An arginine projects from a helix of the VapC toxin family PIN domain ribonuclease, with an acidic loop residue and a hydrophobic patch nearby. This site is the target, and the binder is a nanobody. Every structure and binding effect described here comes from prediction, and none from measurement.

Target sequence: MIVLDASALVEAITDLGDRGQQVREVMMGDGDWAMPAHGPTEVANALRGLRLARLTTDAEFHGQLALLQRMELVLFPVSPLLGRVADLAMNAAAYDAAYLALGEVLEARVLTIDRKLATVPGAHADVHVVPVG

Starting nanobody: EVQLVESGGGLVQPGGSLRLSCAASGFTLFEYFMYWVRQAPGKGLEWVSEIQPFSDKTKYPDSVKGRFTISRDNAKNTLYLQMNSLRPEDTAVYYCAKEDFIKPSSMLDYRGQGTLVTVSS

Co-folded model of the target and the binder:
């Protein structure tokens, strides 16, 4: 089981950067894909942002949302994570802290393309940052 | 039932060209990451091209970039690989592959039986 940060999943779905294939390879090598329950909404908002910036076409945007809808994500309630989110509050935004807290609870690595997630003081999650190619 | 049937392989001289075809049934090519991969004798699988779902965007490793072109015809549900400036090191069995990015699975679970390309003088 791995915890998917929204940034990694956006990269895997859109392939707009140079790391999408690497992210998908890591995902395909693992048994289950976990996110906090807000994770799909965060991904959908990022996909919307790309469409508004004209980095994707209308057909791409709708296809990417359809792909996200079909994915077999294991979603976890956020309320049990809020104690750890509070502990990390001075060092990470709540959205980011929820992924780290979930990684701690599940004893699962957190897959991300954002290096800042790996450097949060007080976090105990094993963070796998996909390198810039 | 998902099926992929590769064709178009053969013997070609260095510098020559071939076009491989992959006829797909049981699913819509446009909706999936589709790949061409190859296996040279005694080697592991090597990715050589990718076409993105819902898009015409493509990616290639440096070893084939500028020489190979992946494409698809959505009306025929067929994937193609145009291979130009072929070299002896391109000798391999070529497979088209479907990536099931909906759930954890091996990319190789959804490939055809392959088509042999031999590049020699």
């Amino acid at each position: 089981m791995i915890v998917l940060d929204a940034s990694a999943l956006v990269e895997a779905i859109t392939d707009l950067g140079d790391r999408g294939q690497q992210v998908r390879e890591v995902m395909m090598g693992d048994g289950d894909w976990a996110m906090p329950a807000h994770g799909p909404t965060e991904v959908a908002n990022a996909l919307r942002g790309l469409r508004l910036a004209r980095l994707t076409t209308d057909a791409e945007f709708h296809g990417q949302l359809a792909l996200l809808q079909r994915m077999e994500l294991v979603l976890f309630p956020v309320s049990p994570l809020l104690g750890r989110v509070a502990d990390l509050a001075m060092n990470a935004a709540a959205y980011d802290a929820a992924y780290l807290a979930l990684g701690e609870v599940l004893e699962a690595r957190v897959l991300t393309i954002d290096r800042k997630l790996a450097t949060v003081p007080g976090a105990h999650a094993d963070v796998h940052v996909v390198p810039v190619g | 039932e998902v099926q992929l049937v590769e064709s178009g392989g053969g013997l070609v001289q260095p510098g020559g060209s071939l076009r491989l075809s992959c006829a797909a049934s049981g699913f819509t090519l446009f909706e999936y990451f589709m790949y061409w991969v190859r296996q040279a004798p005694g080697k592991g699988l090597e990715w050589v091209s990718e076409i993105q779902p819902f898009s015409d965007k493509t990616k290639y490793p440096d070893s084939v970039k500028g020489r190979f072109t992946i494409s698809r015809d959505n009306a025929k549900n067929t994937l193609y690989l145009q291979m130009n400036s072929l070299r002896p090191e391109d000798t391999a069995v070529y497979y088209c592959a479907k990536e099931d990015f909906i759930k954890p699975s091996s990319m190789l679970d959804y490939r055809g039986q392959g088509t042999l390309v031999t590049v020699s003088s």

Residues are numbered sequentially along each chain, not by an antibody scheme. The arginine is target R24, which initially forms salt bridges with binder E50 and E99. Each mutant is made from, and compared with, the baseline, meaning the best design so far. All substitutions are in the binder.

## Mutant 1: K59Y and S105F

Q: K59 in CDR2 forms a salt bridge with target D15 and hydrogen bonds to the backbone of target D15 and G17. S105 in CDR3 only grazes target M28. What do K59Y and S105F do together?

A: Computed binding goes down sharply, and no reliable bound structure emerges. Tyrosine cannot replace lysine's charge, which is a plausible cause, though the bulk of F105 may contribute. The starting design remains the baseline.

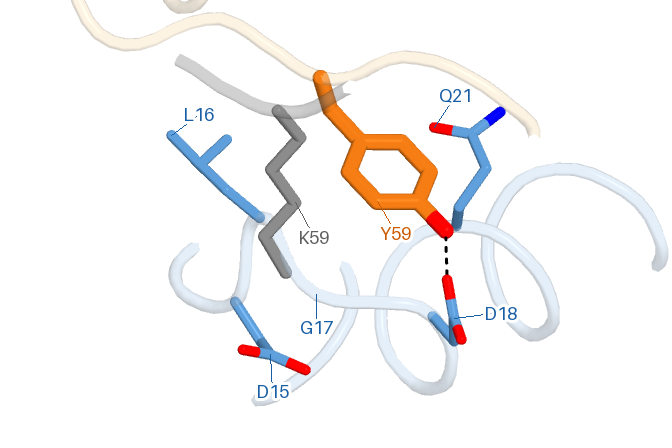
K59Y is shown near target D15, G17 and Q21, with the old side chain gray, the new one orange and target residues blue. Dashes in these pictures mark polar contacts in a single prediction; only those that persist from model to model count as bonds in the text.

## Mutant 2: E50Y

Q: E50 in CDR2 pairs with target R24 but also lies near the negative charge of target D15. How does E50Y fare?

A: Predicted affinity increases, and this becomes the baseline. Y50 hydrogen bonds to target D15 and rests against both it and target Q21. Turning repulsion into a favorable contact apparently outweighs the lost salt bridge.

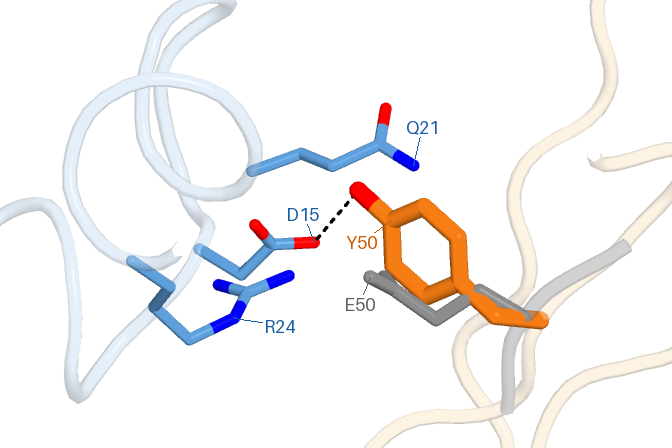
E50Y is shown with target D15, Q21 and R24.

## Mutant 3: F101N and P104R

Q: In CDR3, F101 nestles among target A12, I13, R24, M27, L67 and M71, while P104 lies against target G31, D32 and W33. What follows from F101N with P104R?

A: The mutant scores far below the baseline and cannot be placed on the target with confidence. A small polar asparagine probably suits the mostly hydrophobic patch poorly, but its effect cannot be separated from that of R104.

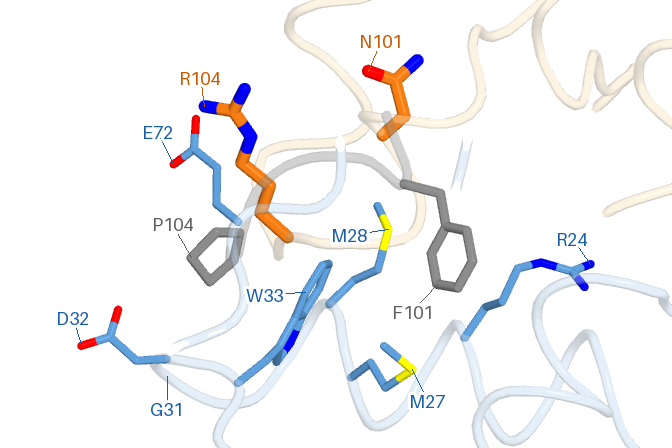
F101N and P104R are overlaid on the baseline's pose, near target R24, M27, G31 and W33.

## Mutant 4: L108V

Q: L108 in CDR3 makes no lasting contact with the target. What does L108V do?

A: It is predicted to be harmless, scoring about level with the baseline, and is not carried forward. V108 also stays off the target, which probably explains the result. Elsewhere, binder Y32 gains a hydrogen bond to target R70 and binder I102 meets target L67, without evident benefit.

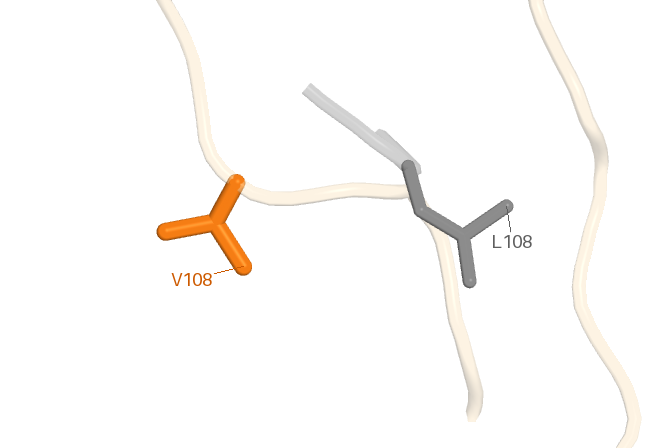
L108V is shown with the old binder laid onto the new pose and no target residue close enough to draw.

## Mutant 5: F54I and I102L

Q: F54 in CDR2 covers target G63. I102 in CDR3 leans on target R70 and shares a backbone hydrogen bond with target E72. How do F54I and I102L affect the prediction?

A: The pair is expected to hurt. L102 keeps the same contacts, and I54 touches target G63 and L67, but binder S55 loses its hydrogen bond to target E60. The altered shapes may shift CDR2, although neither substitution can be singled out.

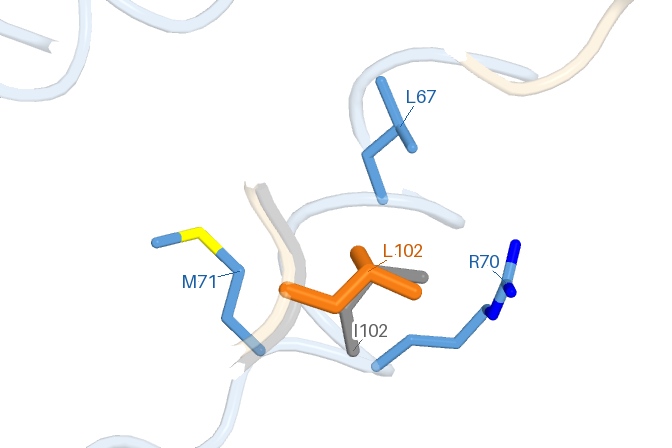
I102L is shown beside target L67, R70 and M71.

## Mutant 6: Y50V

Q: Binder Y50 hydrogen bonds to target D15 and packs against target D15 and Q21. What happens with Y50V?

A: Predicted affinity decreases greatly, leaving no dependable model of the complex. Valine is uncharged, like tyrosine, but is short and has no hydroxyl. This suggests that tyrosine's reach and hydrogen bonding matter beyond simply avoiding a negative charge.

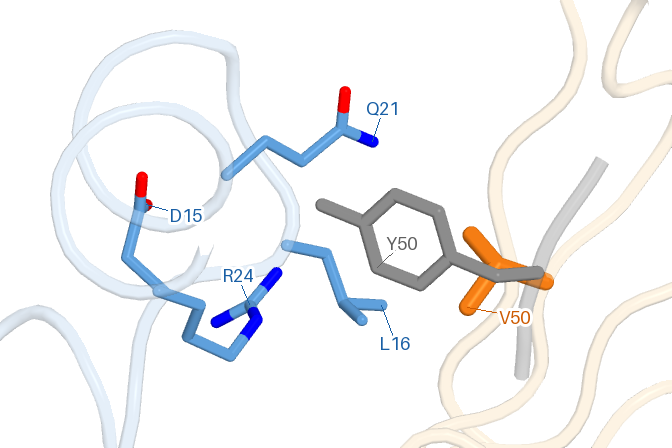
Y50V is shown with target D15, L16, Q21 and R24.

## Mutant 7: P104Y

Q: Binder P104 sits against target G31, D32 and W33. Does an aromatic ring, through P104Y, help or hurt?

A: The substitution is predicted to be harmful. Y104 lies along target M28, G29, D30 and G31, away from target D32 and W33, while binder Y35 gains contact with target Q21. The ring may be too large for the space proline occupies.

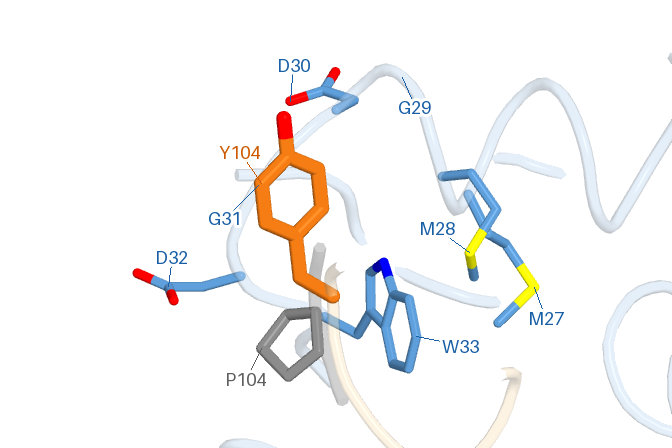
P104Y is shown along the target stretch from M28 to W33.

## Mutant 8: P104E

Q: With binder P104 still against target G31, D32 and W33, what does P104E do?

A: Computed binding goes down. E104 touches only target G31, hydrogen bonding to its backbone, and binder F101 loses contact with target A12. A longer, negative side chain probably fits poorly beside a target loop that carries D30 and D32.

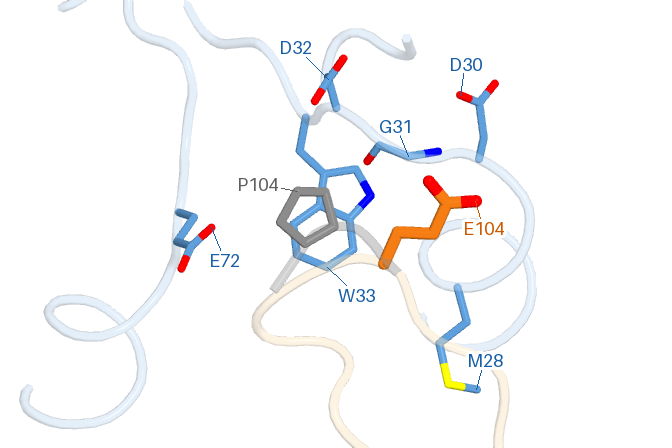
P104E is shown near target D30, G31, D32 and W33.

## Mutant 9: F101L and S105G

Q: Binder F101 contacts target A12, I13, R24, M27, L67 and M71, and binder S105 brushes target M28. What comes of shrinking both with F101L and S105G?

A: The mutant scores above the baseline and replaces it. L101 keeps to target I13, R24 and M27, while G105 makes a backbone hydrogen bond with target D30. Leucine may fit more easily, or glycine may let the loop settle; this pair alone cannot say which.

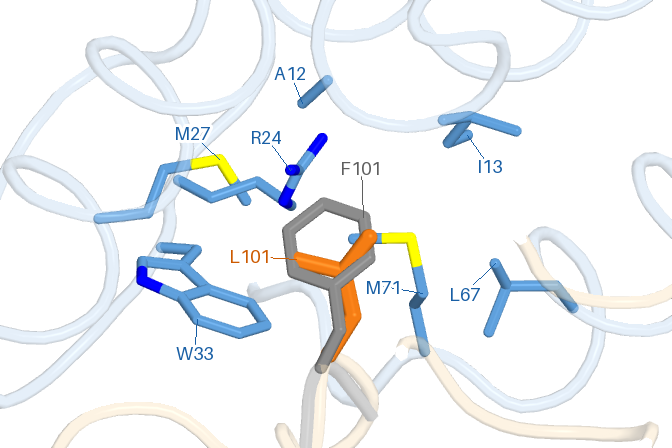
F101L is shown among target A12, I13, R24, M27, L67 and M71.

## Mutant 10: Y50E and L101F

Q: Binder Y50 engages target D15 and Q21, and binder L101 touches target I13, R24 and M27. What if Y50E and L101F restore the starting residues while G105 stays?

A: Predicted affinity decreases steeply. E50 again pairs with target R24 and sits near the like charge of target D15, and F101 regains its wider contacts. Binder F33 loses its packing on target D15, binder Q52 its hydrogen bond there, and binder E31 its salt bridge to target R70. Given mutant 2, renewed repulsion is probably part of the cause.

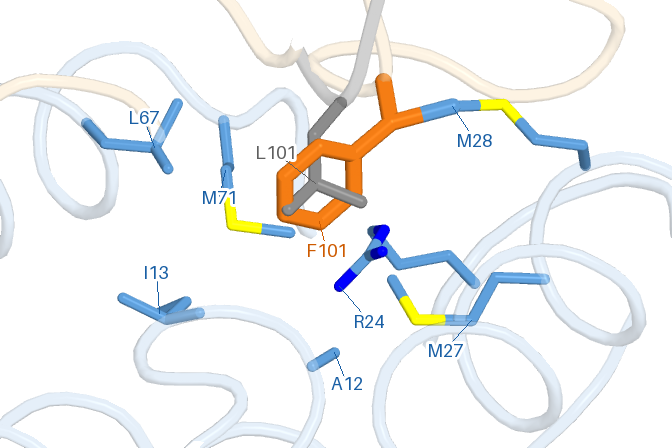
L101F is shown with target I13, R24, M27, L67 and M71.

## Mutant 11: I102Q and K103I

Q: Binder I102 packs against target R70 and bonds through its backbone to target E72, which binder K103 also touches. How do I102Q and K103I fare?

A: They are predicted to be very harmful, and the binder's placement becomes uncertain. Glutamine gives up hydrophobic character, while isoleucine removes a positive charge near a target glutamate. Either change, or both, could be responsible.

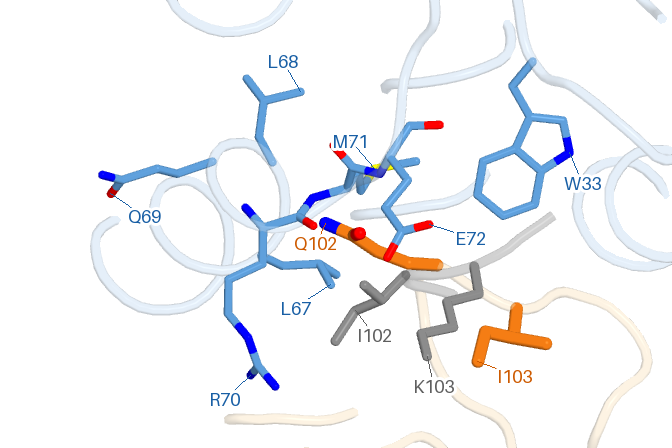
I102Q and K103I are overlaid on the baseline's pose, near target L67, R70 and E72.

## Mutant 12: P104G

Q: Binder P104, now followed by G105, still rests on target G31, D32 and W33. What does removing its side chain with P104G do?

A: Computed binding goes up, making this the baseline. G104 only skims target M28 and W33, and binder G105 loses its hydrogen bond with target D30, so the contacts do not explain the gain. Since tyrosine and glutamate both score below proline, this turn may prefer a small, flexible residue.

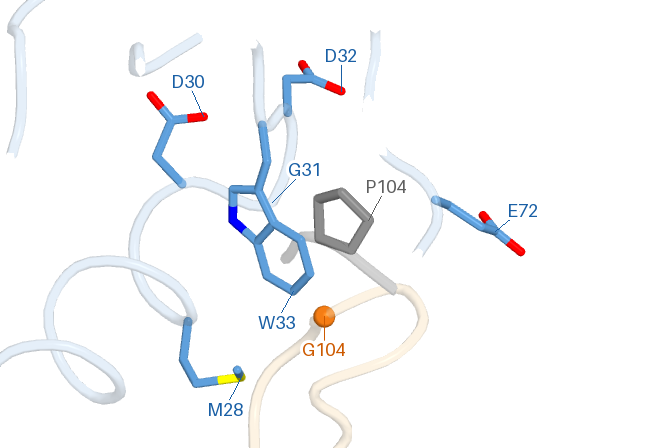
P104G is shown near target M28, G31, D32 and W33.

## Mutant 13: F33N and K59S

Q: F33 in CDR1 lies against target D15 and R24. Binder K59 forms a salt bridge with target D15 and bonds to the nearby backbone. What results from F33N with K59S?

A: The mutant scores far below the baseline, with no trustworthy pose. Both new side chains seem too short to preserve the contacts around target D15. As in mutant 1, K59 does not change alone, so its share of the loss is unknown.

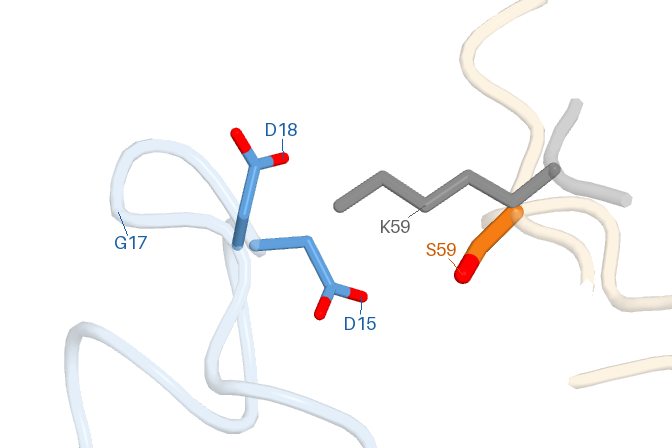
K59S is shown beside target D15, G17 and D18.

## Mutant 14: L101F

Q: Binder L101 now touches target I13, R24, M27 and L67. What does L101F do by itself?

A: It is expected to hurt. F101 reaches target A12 and M28 but leaves target L67. Despite some new contacts elsewhere, binder I102 loses its backbone bond to target E72, binder K103 leaves that same residue, and binder E31 loses its salt bridge to target R70. The larger ring plausibly displaces the adjoining loop, and this isolated change favors leucine in the present background.

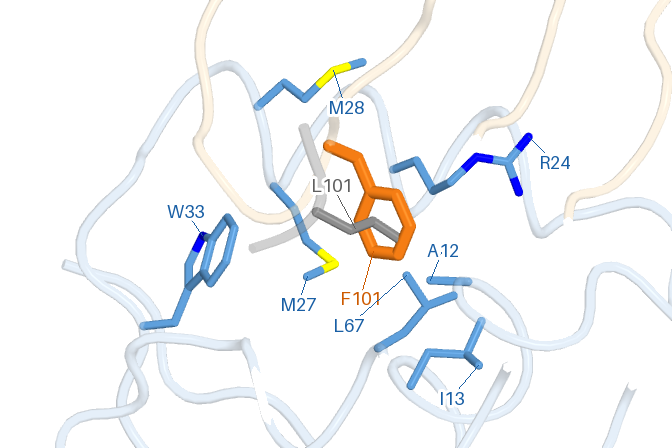
L101F is shown among target A12, I13, R24, M27, M28 and L67.

## Mutant 15: Q52G and I102S

Q: Q52 in CDR2 touches and hydrogen bonds to target D15. Binder I102 packs against target L67 and R70, with its backbone bonded to target E72. What do Q52G and I102S do?

A: Predicted affinity decreases. G52 makes no stable contact, while S102 keeps target R70 and the backbone bond but loses target L67. Binder E31 also loses its salt bridge, though binder K57 gains contact with target L16. Trimming either side chain could account for the decline.

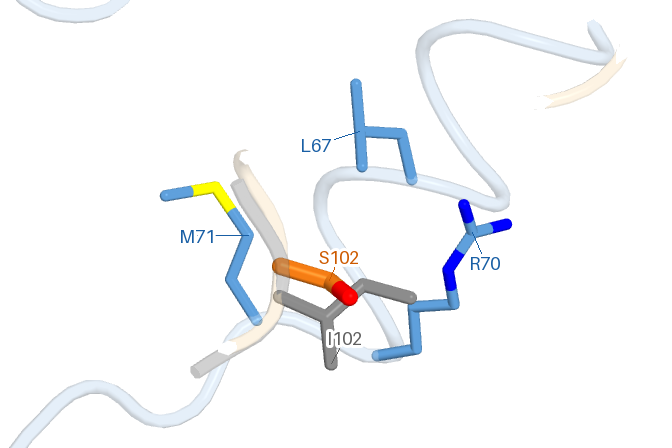
I102S is shown beside target L67, R70 and M71.

## What the predictions favor

The best design is mutant 12, which carries E50Y, F101L, P104G and S105G. It scores far above the starting nanobody, and its interface is predicted with confidence.

Final nanobody: EVQLVESGGGLVQPGGSLRLSCAASGFTLFEYFMYWVRQAPGKGLEWVSYIQPFSDKTKYPDSVKGRFTISRDNAKNTLYLQMNSLRPEDTAVYYCAKEDLIKGGSMLDYRGQGTLVTVSS

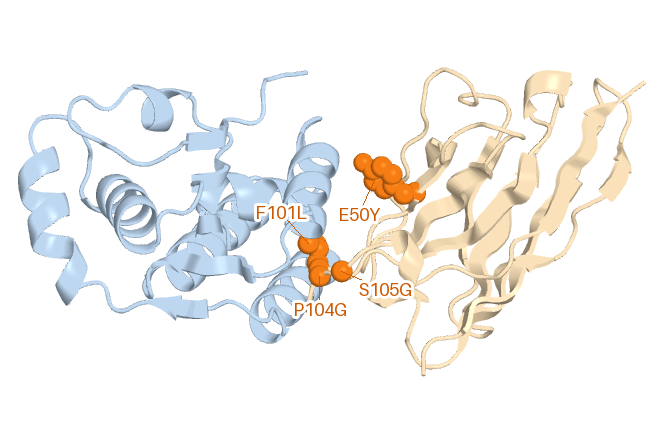
The whole final complex is shown with the target pale blue, the binder pale orange and the side chains that differ from the start as orange spheres.

Around target D15, the predictions favor hydrogen bond donors and aromatic packing, supplied by binder F33, Y50, Q52 and the positively charged K59. The evidence is clearest at position 50, where tyrosine scores above both glutamate and valine; the others change only in pairs. Target R24 keeps an acidic partner in binder E99, while binder K57 and E31 pair with target E60 and R70, though no mutant tests these directly.

In CDR3, the predictions favor a medium-sized hydrophobic residue, leucine, at 101 against target I13, M27 and L67. Isoleucine at 102 and lysine at 103 appear worth keeping, along with the backbone bond to target E72. Glycine is favored at 104, and less certainly at 105.

The predictions argue against a negative or short side chain at binder position 50, a bulky or acidic one at 104 and, more tentatively, polar residues at 101 and 102.